Interviewer: The target is an acyl-CoA thioester hydrolase from Thermoactinomycetaceae: MPLVTTLQVRFNECDALGHVNNAVYYTYMETARTELFRMLDPDLDINNWKLIVASTSCEYKAQASFAQWLRITTEIERIGNSSFTVLHRITDRDSGKLIAVGRAVLVHFDYREQRSRPLTPEMRRTLETLLTSAEE

The starting nanobody, numbered sequentially along its chain, is: QVQLVESGGGLVRTGGSLRLSCAASGSIFRIYAFKWYRQAPGLQREWIATILSEWIVIYASSVEGRFTGSRENEETVYLYLNNLEPEDTAVYYCEVILEGTGESYWGQGTQVTVSS

The two are predicted to dock like this:
């Protein structure tokens, strides 16, 4: 079952043409991952982060504008040994129109030893609750 | 030291609505987030919503579409509970998370009871 974030586009997020700046979508997706990070690390502390973002991407399907309400789903697309892929779908909250599709690859990382670590069984259980539905 | 006051709980029939509120006071630091949880008898506490601002809310899938969070100002949030079912019966808790420090504080909870 996905996590769902709703947010309203603010004025300072738009370019002179009144459309959301492409770079801002990455901020929206980062915001949407907030509760996922807390589920994976309940003692979450900025000075004790255990996850590294290895890559992010976004495919833009339509424009979004000032004051528009967006709905962002957050799901897990793939679970690897030390990494997982988060899938975000951004739609207009009211119409359901697809705005953007984004992905992030995150890695379980030991900052002290500067290397990746296998996902823990607990992390796997949490990620599995958010896997994309095969019946969609 | 932050003080939290939750209110708005009560007894309501299936299909009914309630508005819960959480008011924080005494914080020197700005509040980063308000979070809502619930705990039914014999179950673990369940996260249900995180209110980051007046225009950003994150929901658990179990309540999305039925519950709406809003932030009135820097120190007060609401949770609108709509289309309530008996399985929504629980003590509802508010947590605040302070900006900068990351410290969190909890309220005492407010009881919501949904009858057939």
């Amino acid at each position: 079952m996905p996590l769902v974030t709703t947010l309203q586009v603010r004025f300072n997020e738009c370019d002179a043409l009144g459309h959301v700046n492409n770079a801002v979508y990455y901020t929206y997706m980062e915001t949407a991952r907030t509760e996922l990070f807390r589920m994976l690390d309940p003692d979450l502390d900025i000075n004790n982060w255990k996850l590294i973002v290895a890559s992010t991407s976004c495919e833009y399907k339509a424009q979004a504008s000032f004051a528009q309400w967006l709905r962002i789903t957050t799901e897990i697309e793939r679970i690897g040994n030390s990494s997982f892929t988060v899938l975000h779908r951004i739609t207009d909250r009211d119409s359901g129109k697809l705005i953007a599709v984004g992905r992030a690859v995150l890695v379980h990382f030991d900052y002290r030893e500067q290397r990746s670590r296998p996902l823990t069984p607990e992390m796997r259980r949490t990620l599995e609750t958010l896997l994309t539905s095969a019946e969609e | 030291q932050v003080q939290l006051v939750e209110s708005g709980g009560g007894l309501v029939r299936t299909g009914g609505s309630l508005r819960l509120s959480c008011a924080a006071s005494g914080s020197i630091f700005r509040i980063y987030a308000f979070k809502w949880y619930r705990q039914a008898p014999g179950l673990q506490r369940e996260w249900i919503a995180t209110i980051l601002s007046e225009w950003i809310v994150i929901y658990a899938s179990s309540v999305e579409g039925r519950f709406t969070g809003s932030r009135e100002n820097e120190e007060t949030v609401y949770l609108y509970l709509n289309n309530l079912e008996p399985e929504d019966t629980a003590v509802y808790y508010c947590e605040v998370i302070l900006e900068g420090t990351g410290e969190s504080y909890w309220g005492q909870g407010t009881q919501v009871t949904v009858s057939s």

Designer: All structures and binding effects here are computational predictions, with no experimental measurements behind them.

Interviewer: The first step combines Y32F, V57F and Y59E in the binder. What do the old residues touch?

Designer: Y32, in CDR1, grazes the target's T34. In CDR2, V57 and Y59 form backbone-to-backbone hydrogen bonds with the target's strand at T6 and V4. The predicted effect is strongly negative, with no reliable binding pose. The new side chains may disturb that strand pairing, but their effects can't be separated. The starting design remains our template.

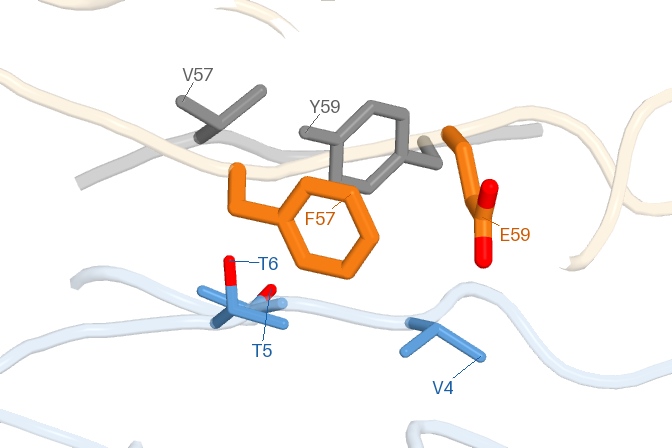
V57F and Y59E near target V4, T5 and T6, overlaid on the earlier pose, with old side chains gray, new ones orange and target residues blue. Only one of the repeated predictions is pictured each time, with dashes for its possible hydrogen bonds; some don't hold up in repeat predictions, and the text doesn't count them.

Interviewer: What about W55R, I56V and I58Y?

Designer: All lie in CDR2. W55 pairs its backbone with the target's Q8 and rests against Q8 and R10. I56 packs against target L7 and T31, and I58 against T5 and E35. Predicted affinity falls sharply, and no credible complex emerges. Shrinking one isoleucine while enlarging the other could spoil the fit between the target's strand and helix, though no single mutation can be blamed.

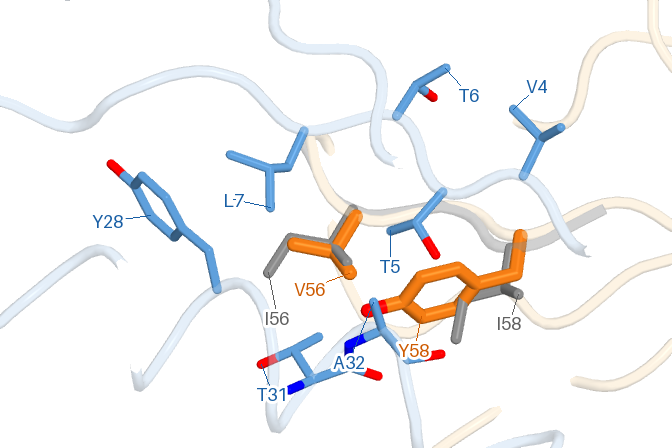
I58Y and I56V overlaid on the earlier pose, near target T5, L7 and T31.

Interviewer: And G102S, in CDR3?

Designer: G102 has no lasting contact with the target. The variant is superior by the score and becomes the template. Serine makes no lasting contact either, so the interface doesn't explain the gain. It may restrain the loop, being less flexible than glycine.

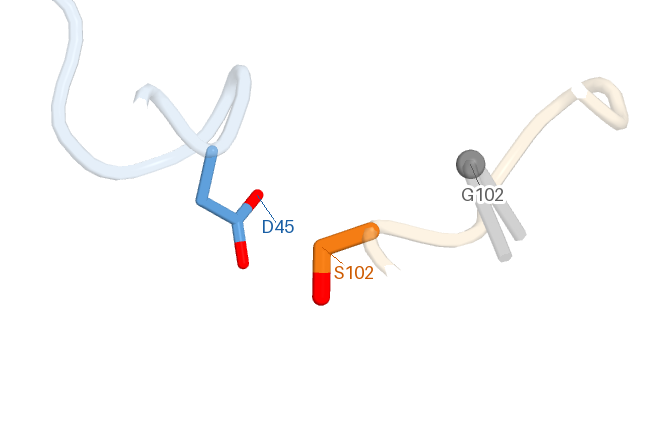
G102S with target D45.

Interviewer: Also in CDR3, what does I97R do?

Designer: I97 just brushes R38 on the target's helix. Predicted affinity falls, so we keep isoleucine. The new arginine puts a positive charge near R38, and repulsion is the likely cost.

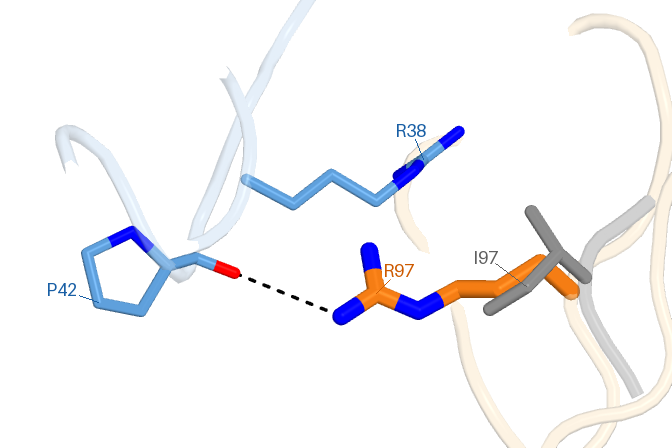
I97R with target R38 and P42.

Interviewer: Next come T50N, I56L and I58R.

Designer: In CDR2, T50 hydrogen-bonds to the target's E35 and packs against it, while the isoleucines cover L7, T31, T5 and E35. The combination is far inferior by the score, and its placement is uncertain. Arginine could in principle pair with E35, but replacing all these β-branched residues may sacrifice a close fit.

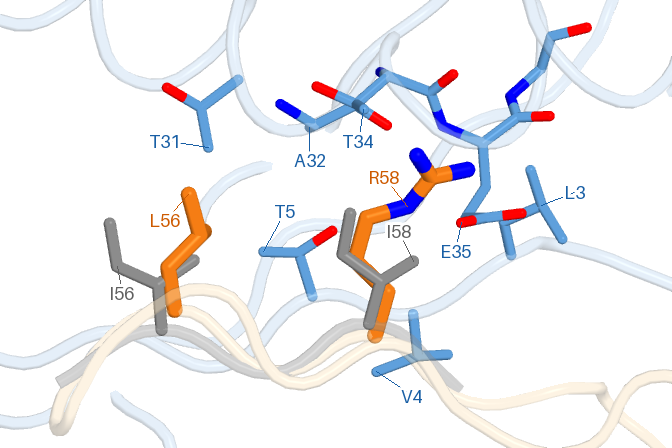
I58R and I56L overlaid on the earlier pose, near target T5, T31 and E35.

Interviewer: How does W55G fare alone?

Designer: It removes the ring lying against the target's Q8 and R10. The predicted effect is strongly negative, leaving no dependable pose. Glycine can still make backbone hydrogen bonds, so I infer that this position also needs a side chain, for packing or for holding the backbone in shape.

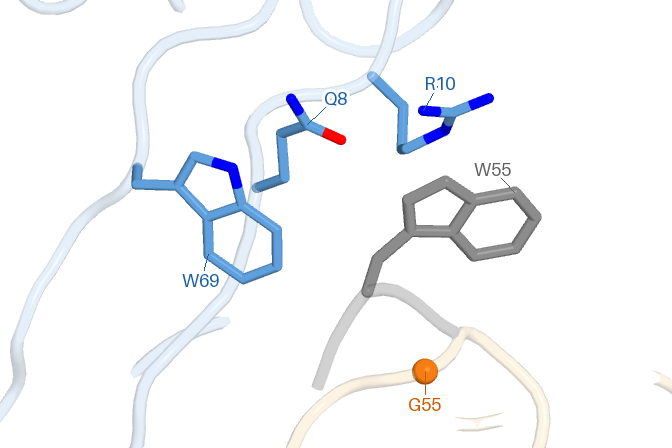
W55G overlaid on the earlier pose, near target Q8, R10 and W69.

Interviewer: Suppose we combine I56L, Y59V and I97D.

Designer: Those positions supply the packing on target L7 and T31, the backbone pairing with V4, and the light touch on R38. Predicted affinity falls steeply, without a convincing docked structure. Any attraction between aspartate and R38 isn't enough to carry this set, and the CDR2 changes may weaken the strand pairing.

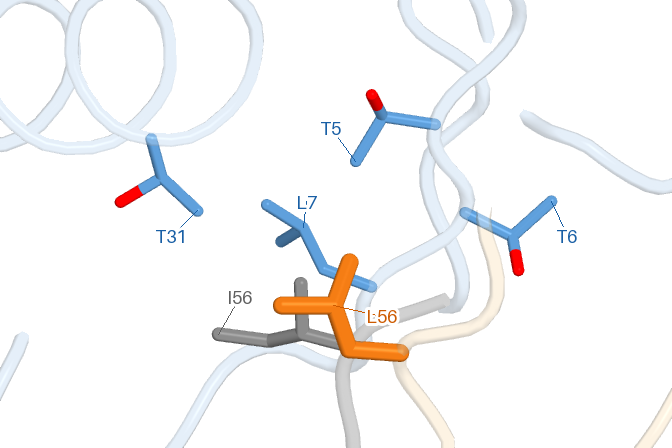
I56L overlaid on the earlier pose, near target L7 and T31.

Interviewer: What happens with V57T?

Designer: V57 pairs with the target's T6 through its backbone. The predicted effect is positive, and T57 joins the template. The backbone bond persists, while the binder's T50 loses its packing on E35 but keeps its hydrogen bond. No new contact explains the gain. Threonine retains valine's strand-friendly branching, and its hydroxyl may suit a partly exposed site.

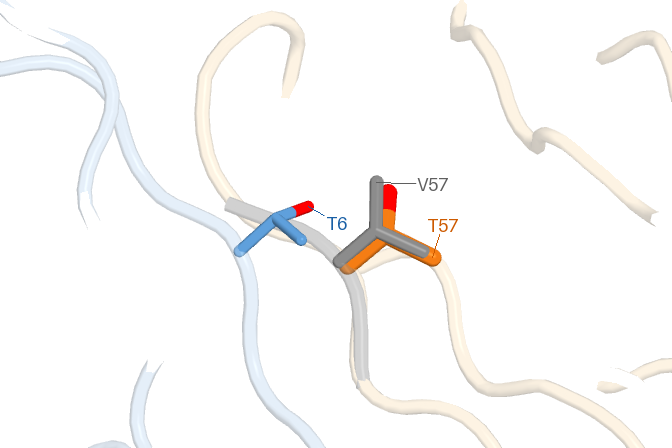
V57T with target T6.

Interviewer: Now take A33S, W55R and T57I together.

Designer: A33, in CDR1, has no persistent target contact. W55 pairs with the target's Q8 and now packs only against R10, and T57 pairs with T6. This variant is inferior by the score, so the template stands. S33 stays out of contact and I57 keeps the backbone bond. R55 retains the Q8 pairing, adds a hydrogen bond to Q8's backbone, packs against Q8 and R10, and forms a salt bridge with target E13. That like charge beside R10, or the loss of the hydroxyl at 57, may outweigh the additions.

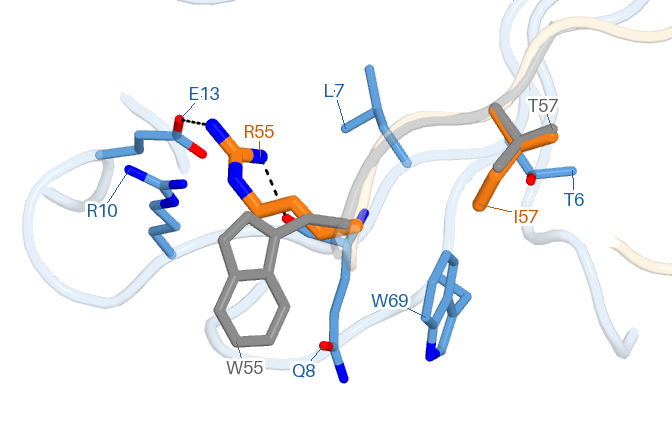
W55R and T57I with target T6, Q8, R10 and E13.

Interviewer: And I97L?

Designer: I97 still has only its glancing contact with target R38. Predicted affinity falls a long way, and the binder finds no well-defined position. So light a contact doesn't explain that. Isoleucine's branching may help shape CDR3.

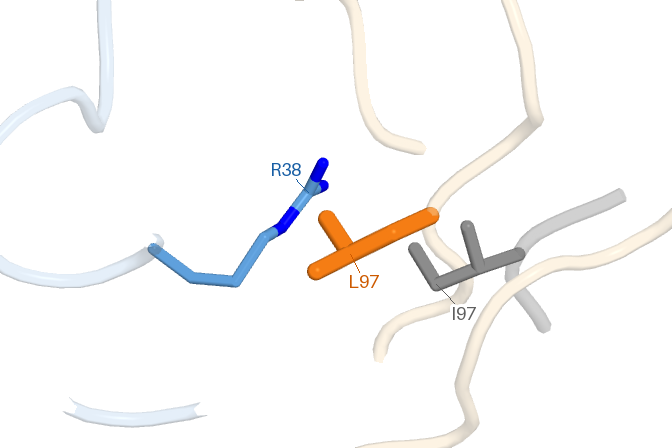
I97L with target R38.

Interviewer: What does W55G do now that the template carries T57?

Designer: It takes away the tryptophan resting on target R10, beside the Q8 pairing. The result is again far inferior by the score, with no trustworthy pose. T57 apparently can't make up for the missing side chain.

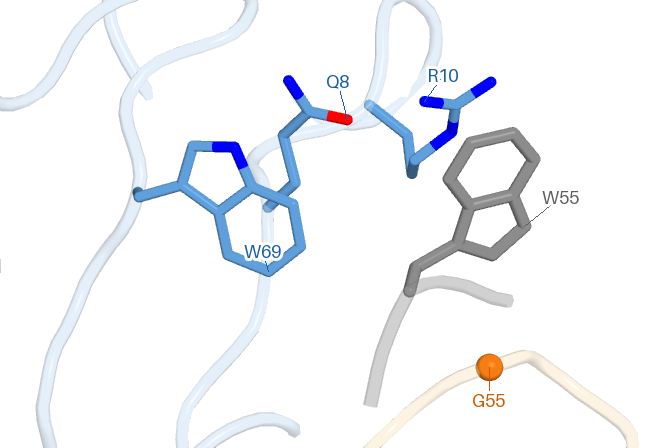
W55G overlaid on the earlier pose, beside target Q8, R10 and W69.

Interviewer: How about I56Y?

Designer: I56 sits against L7 on the target's strand and T31 on its helix. The predicted effect is heavily negative, and no secure binding mode appears. The space between them probably suits a compact hydrophobic side chain better than a long aromatic one with a polar tip.

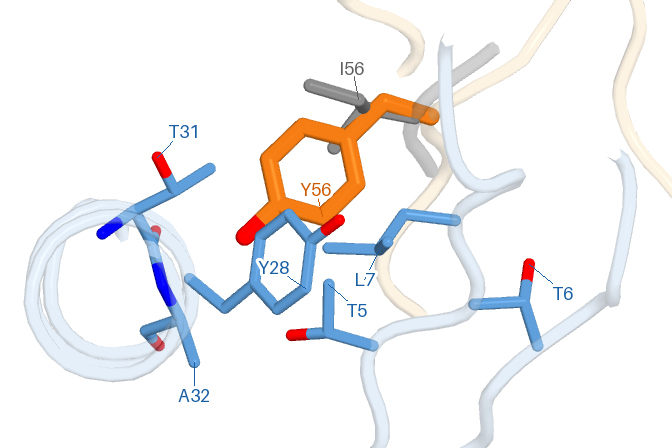
I56Y overlaid on the earlier pose, near target L7, Y28 and T31.

Interviewer: Y59F removes just a hydroxyl. What follows?

Designer: Y59's only steady contact is its backbone pairing with target V4. Predicted affinity falls sharply, and the pose becomes unreliable. The contacts don't account for this, since phenylalanine has the same backbone. A polar group on the ring may matter here.

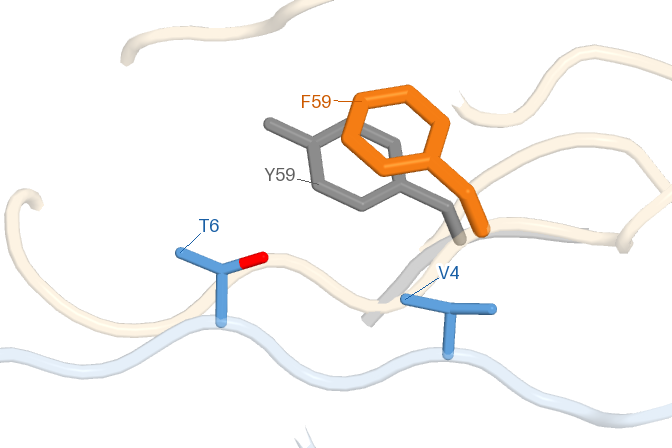
Y59F with target V4 and T6.

Interviewer: Then K35R, T50K and I56F?

Designer: The binder's K35, in CDR1, forms a salt bridge with the target's E35 and lies near the like-charged R38. T50 hydrogen-bonds to that same glutamate, and I56 packs against L7 and T31. The set is much inferior by the score and yields no clear complex. Bulkier positive side chains might crowd E35 and repel R38, or the phenylalanine might fit poorly.

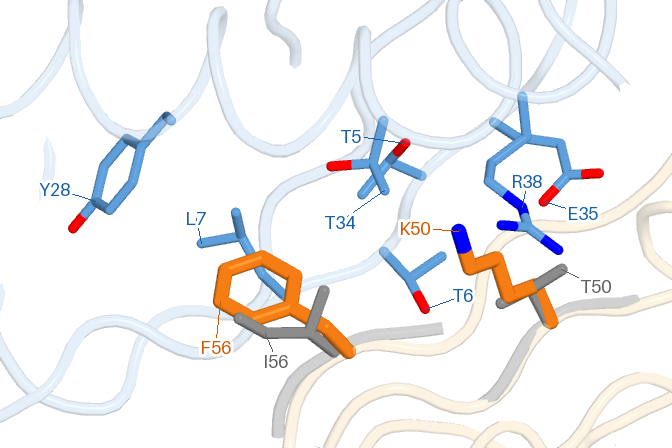
I56F and T50K overlaid on the earlier pose, near target L7, E35 and R38.

Interviewer: What about A33S and W55R with Y59W?

Designer: A33 makes no steady contact, W55 meets target Q8 and R10, and Y59 pairs with V4. Predicted affinity rises, and the whole set enters the template. S33 remains out of contact. R55 again adds hydrogen bonding and packing at Q8 and a salt bridge to E13, despite nearby R10. W59 keeps the backbone pairing, packs against V4 and hydrogen-bonds to T6, presumably through its ring NH. Since A33S and W55R lost ground alongside T57I, keeping T57, gaining W59 or both probably makes the difference.

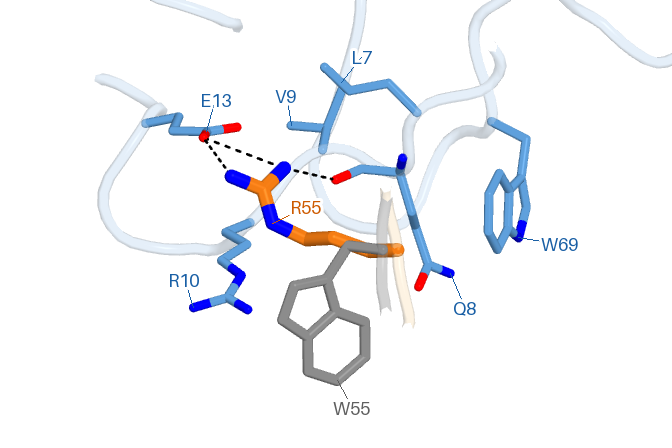
W55R with target Q8, R10 and E13.

Interviewer: Where do I56F, T57V and E95F take us?

Designer: I56 contacts target L7 and T31, T57 pairs with T6, and E95, in CDR3, has no stable target contact. The predicted effect is strongly negative, so none is kept. F56 touches T5 and Y28 as well as L7 and T31, V57 keeps the backbone bond, and F95 stays out of contact. Touching more need not mean fitting better: the ring may be crowded. But the step also undoes the favorable V57T and removes a charge, so the cause is uncertain.

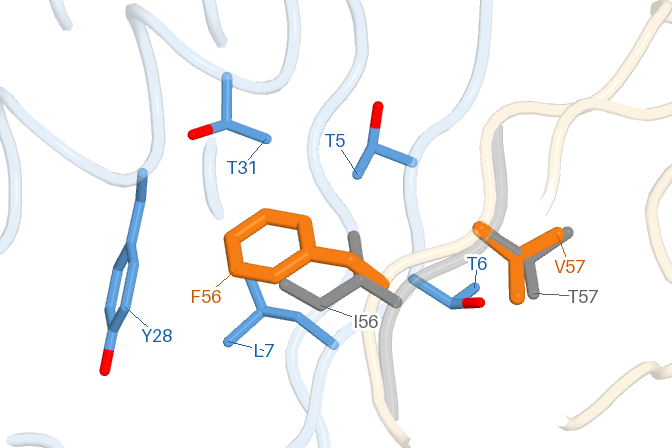
I56F and T57V with target T5, T6, L7, Y28 and T31.

Interviewer: And I28T, in CDR1?

Designer: I28 makes no sustained contact with the target. Predicted affinity is essentially unchanged, and the template keeps isoleucine. Threonine makes none either, which fits a position away from the interface.

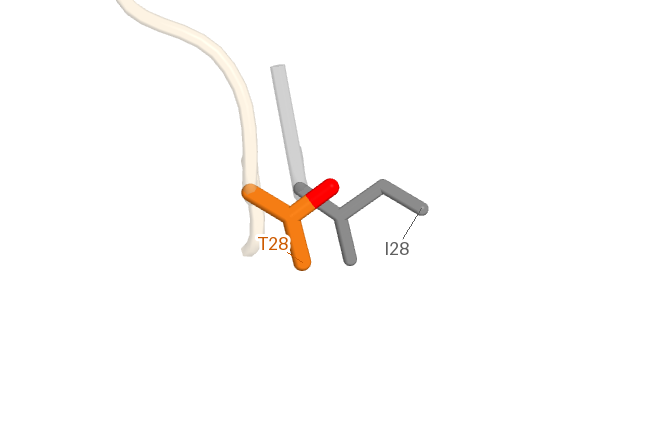
I28T, with no target residue near enough to be drawn.

Interviewer: What does T50P do?

Designer: T50 supplies a hydrogen bond to the target's E35. Predicted affinity falls steeply, with no settled pose, and T50 stays. Proline lacks both the hydroxyl and a backbone NH, so it probably loses that bond and may distort the binder's strand.

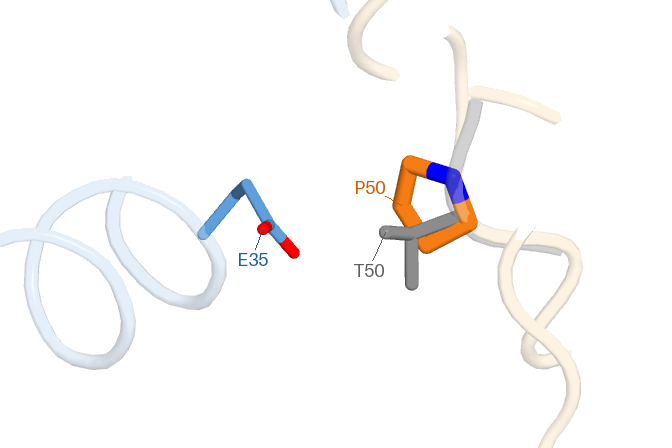
T50P overlaid on the earlier pose, near target E35.

Interviewer: Which design comes out best overall?

Designer: The template carrying A33S, W55R, V57T, Y59W and G102S. It is far superior to the start by the score, though its predicted interface is only moderately confident.

Its sequence is: QVQLVESGGGLVRTGGSLRLSCAASGSIFRIYSFKWYRQAPGLQREWIATILSERITIWASSVEGRFTGSRENEETVYLYLNNLEPEDTAVYYCEVILEGTSESYWGQGTQVTVSS

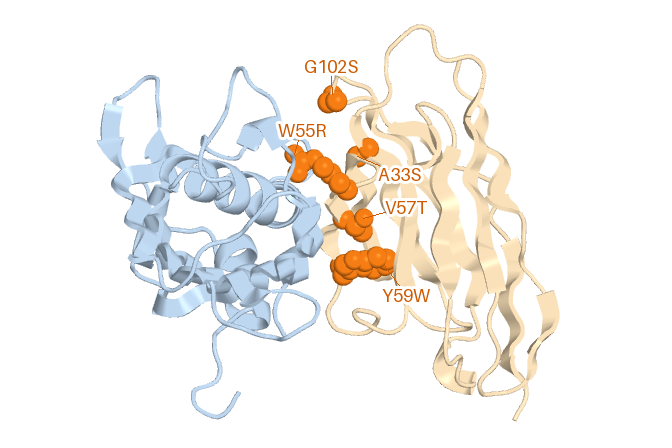
The final complex, with the target pale blue, the binder pale orange and side chains that differ from the start as orange spheres.

Interviewer: So what does this target want from a binder?

Designer: The predictions favor a CDR2 that runs along the target's strand, with binder positions 55, 57 and 59 pairing backbones with Q8, T6 and V4. Position 55 suits a substantial side chain: tryptophan, or, in the best combination, an arginine reaching E13. Position 57 prefers threonine. Position 59 appears to want an aromatic ring with a hydrogen-bond donor, such as tryptophan reaching T6.

They also favor compact, branched hydrophobic residues between the target's strand and helix, with I56 against L7 and T31, and I58 against T5 and E35, although I58 is never changed alone. The target's E35 is held by the binder's K35 and T50. The framework contributes too, with W47 against target L3 and E35, S61 against M1 and P2, and E64 against V4 and salt-bridged to R71. In CDR3, I97 and S102 are preferred despite little direct contact.

The predictions argue against glycine at 55, aromatic bulk at 56, phenylalanine at 59, proline at 50, and either leucine or arginine at 97, where a positive charge sits close to the target's R38.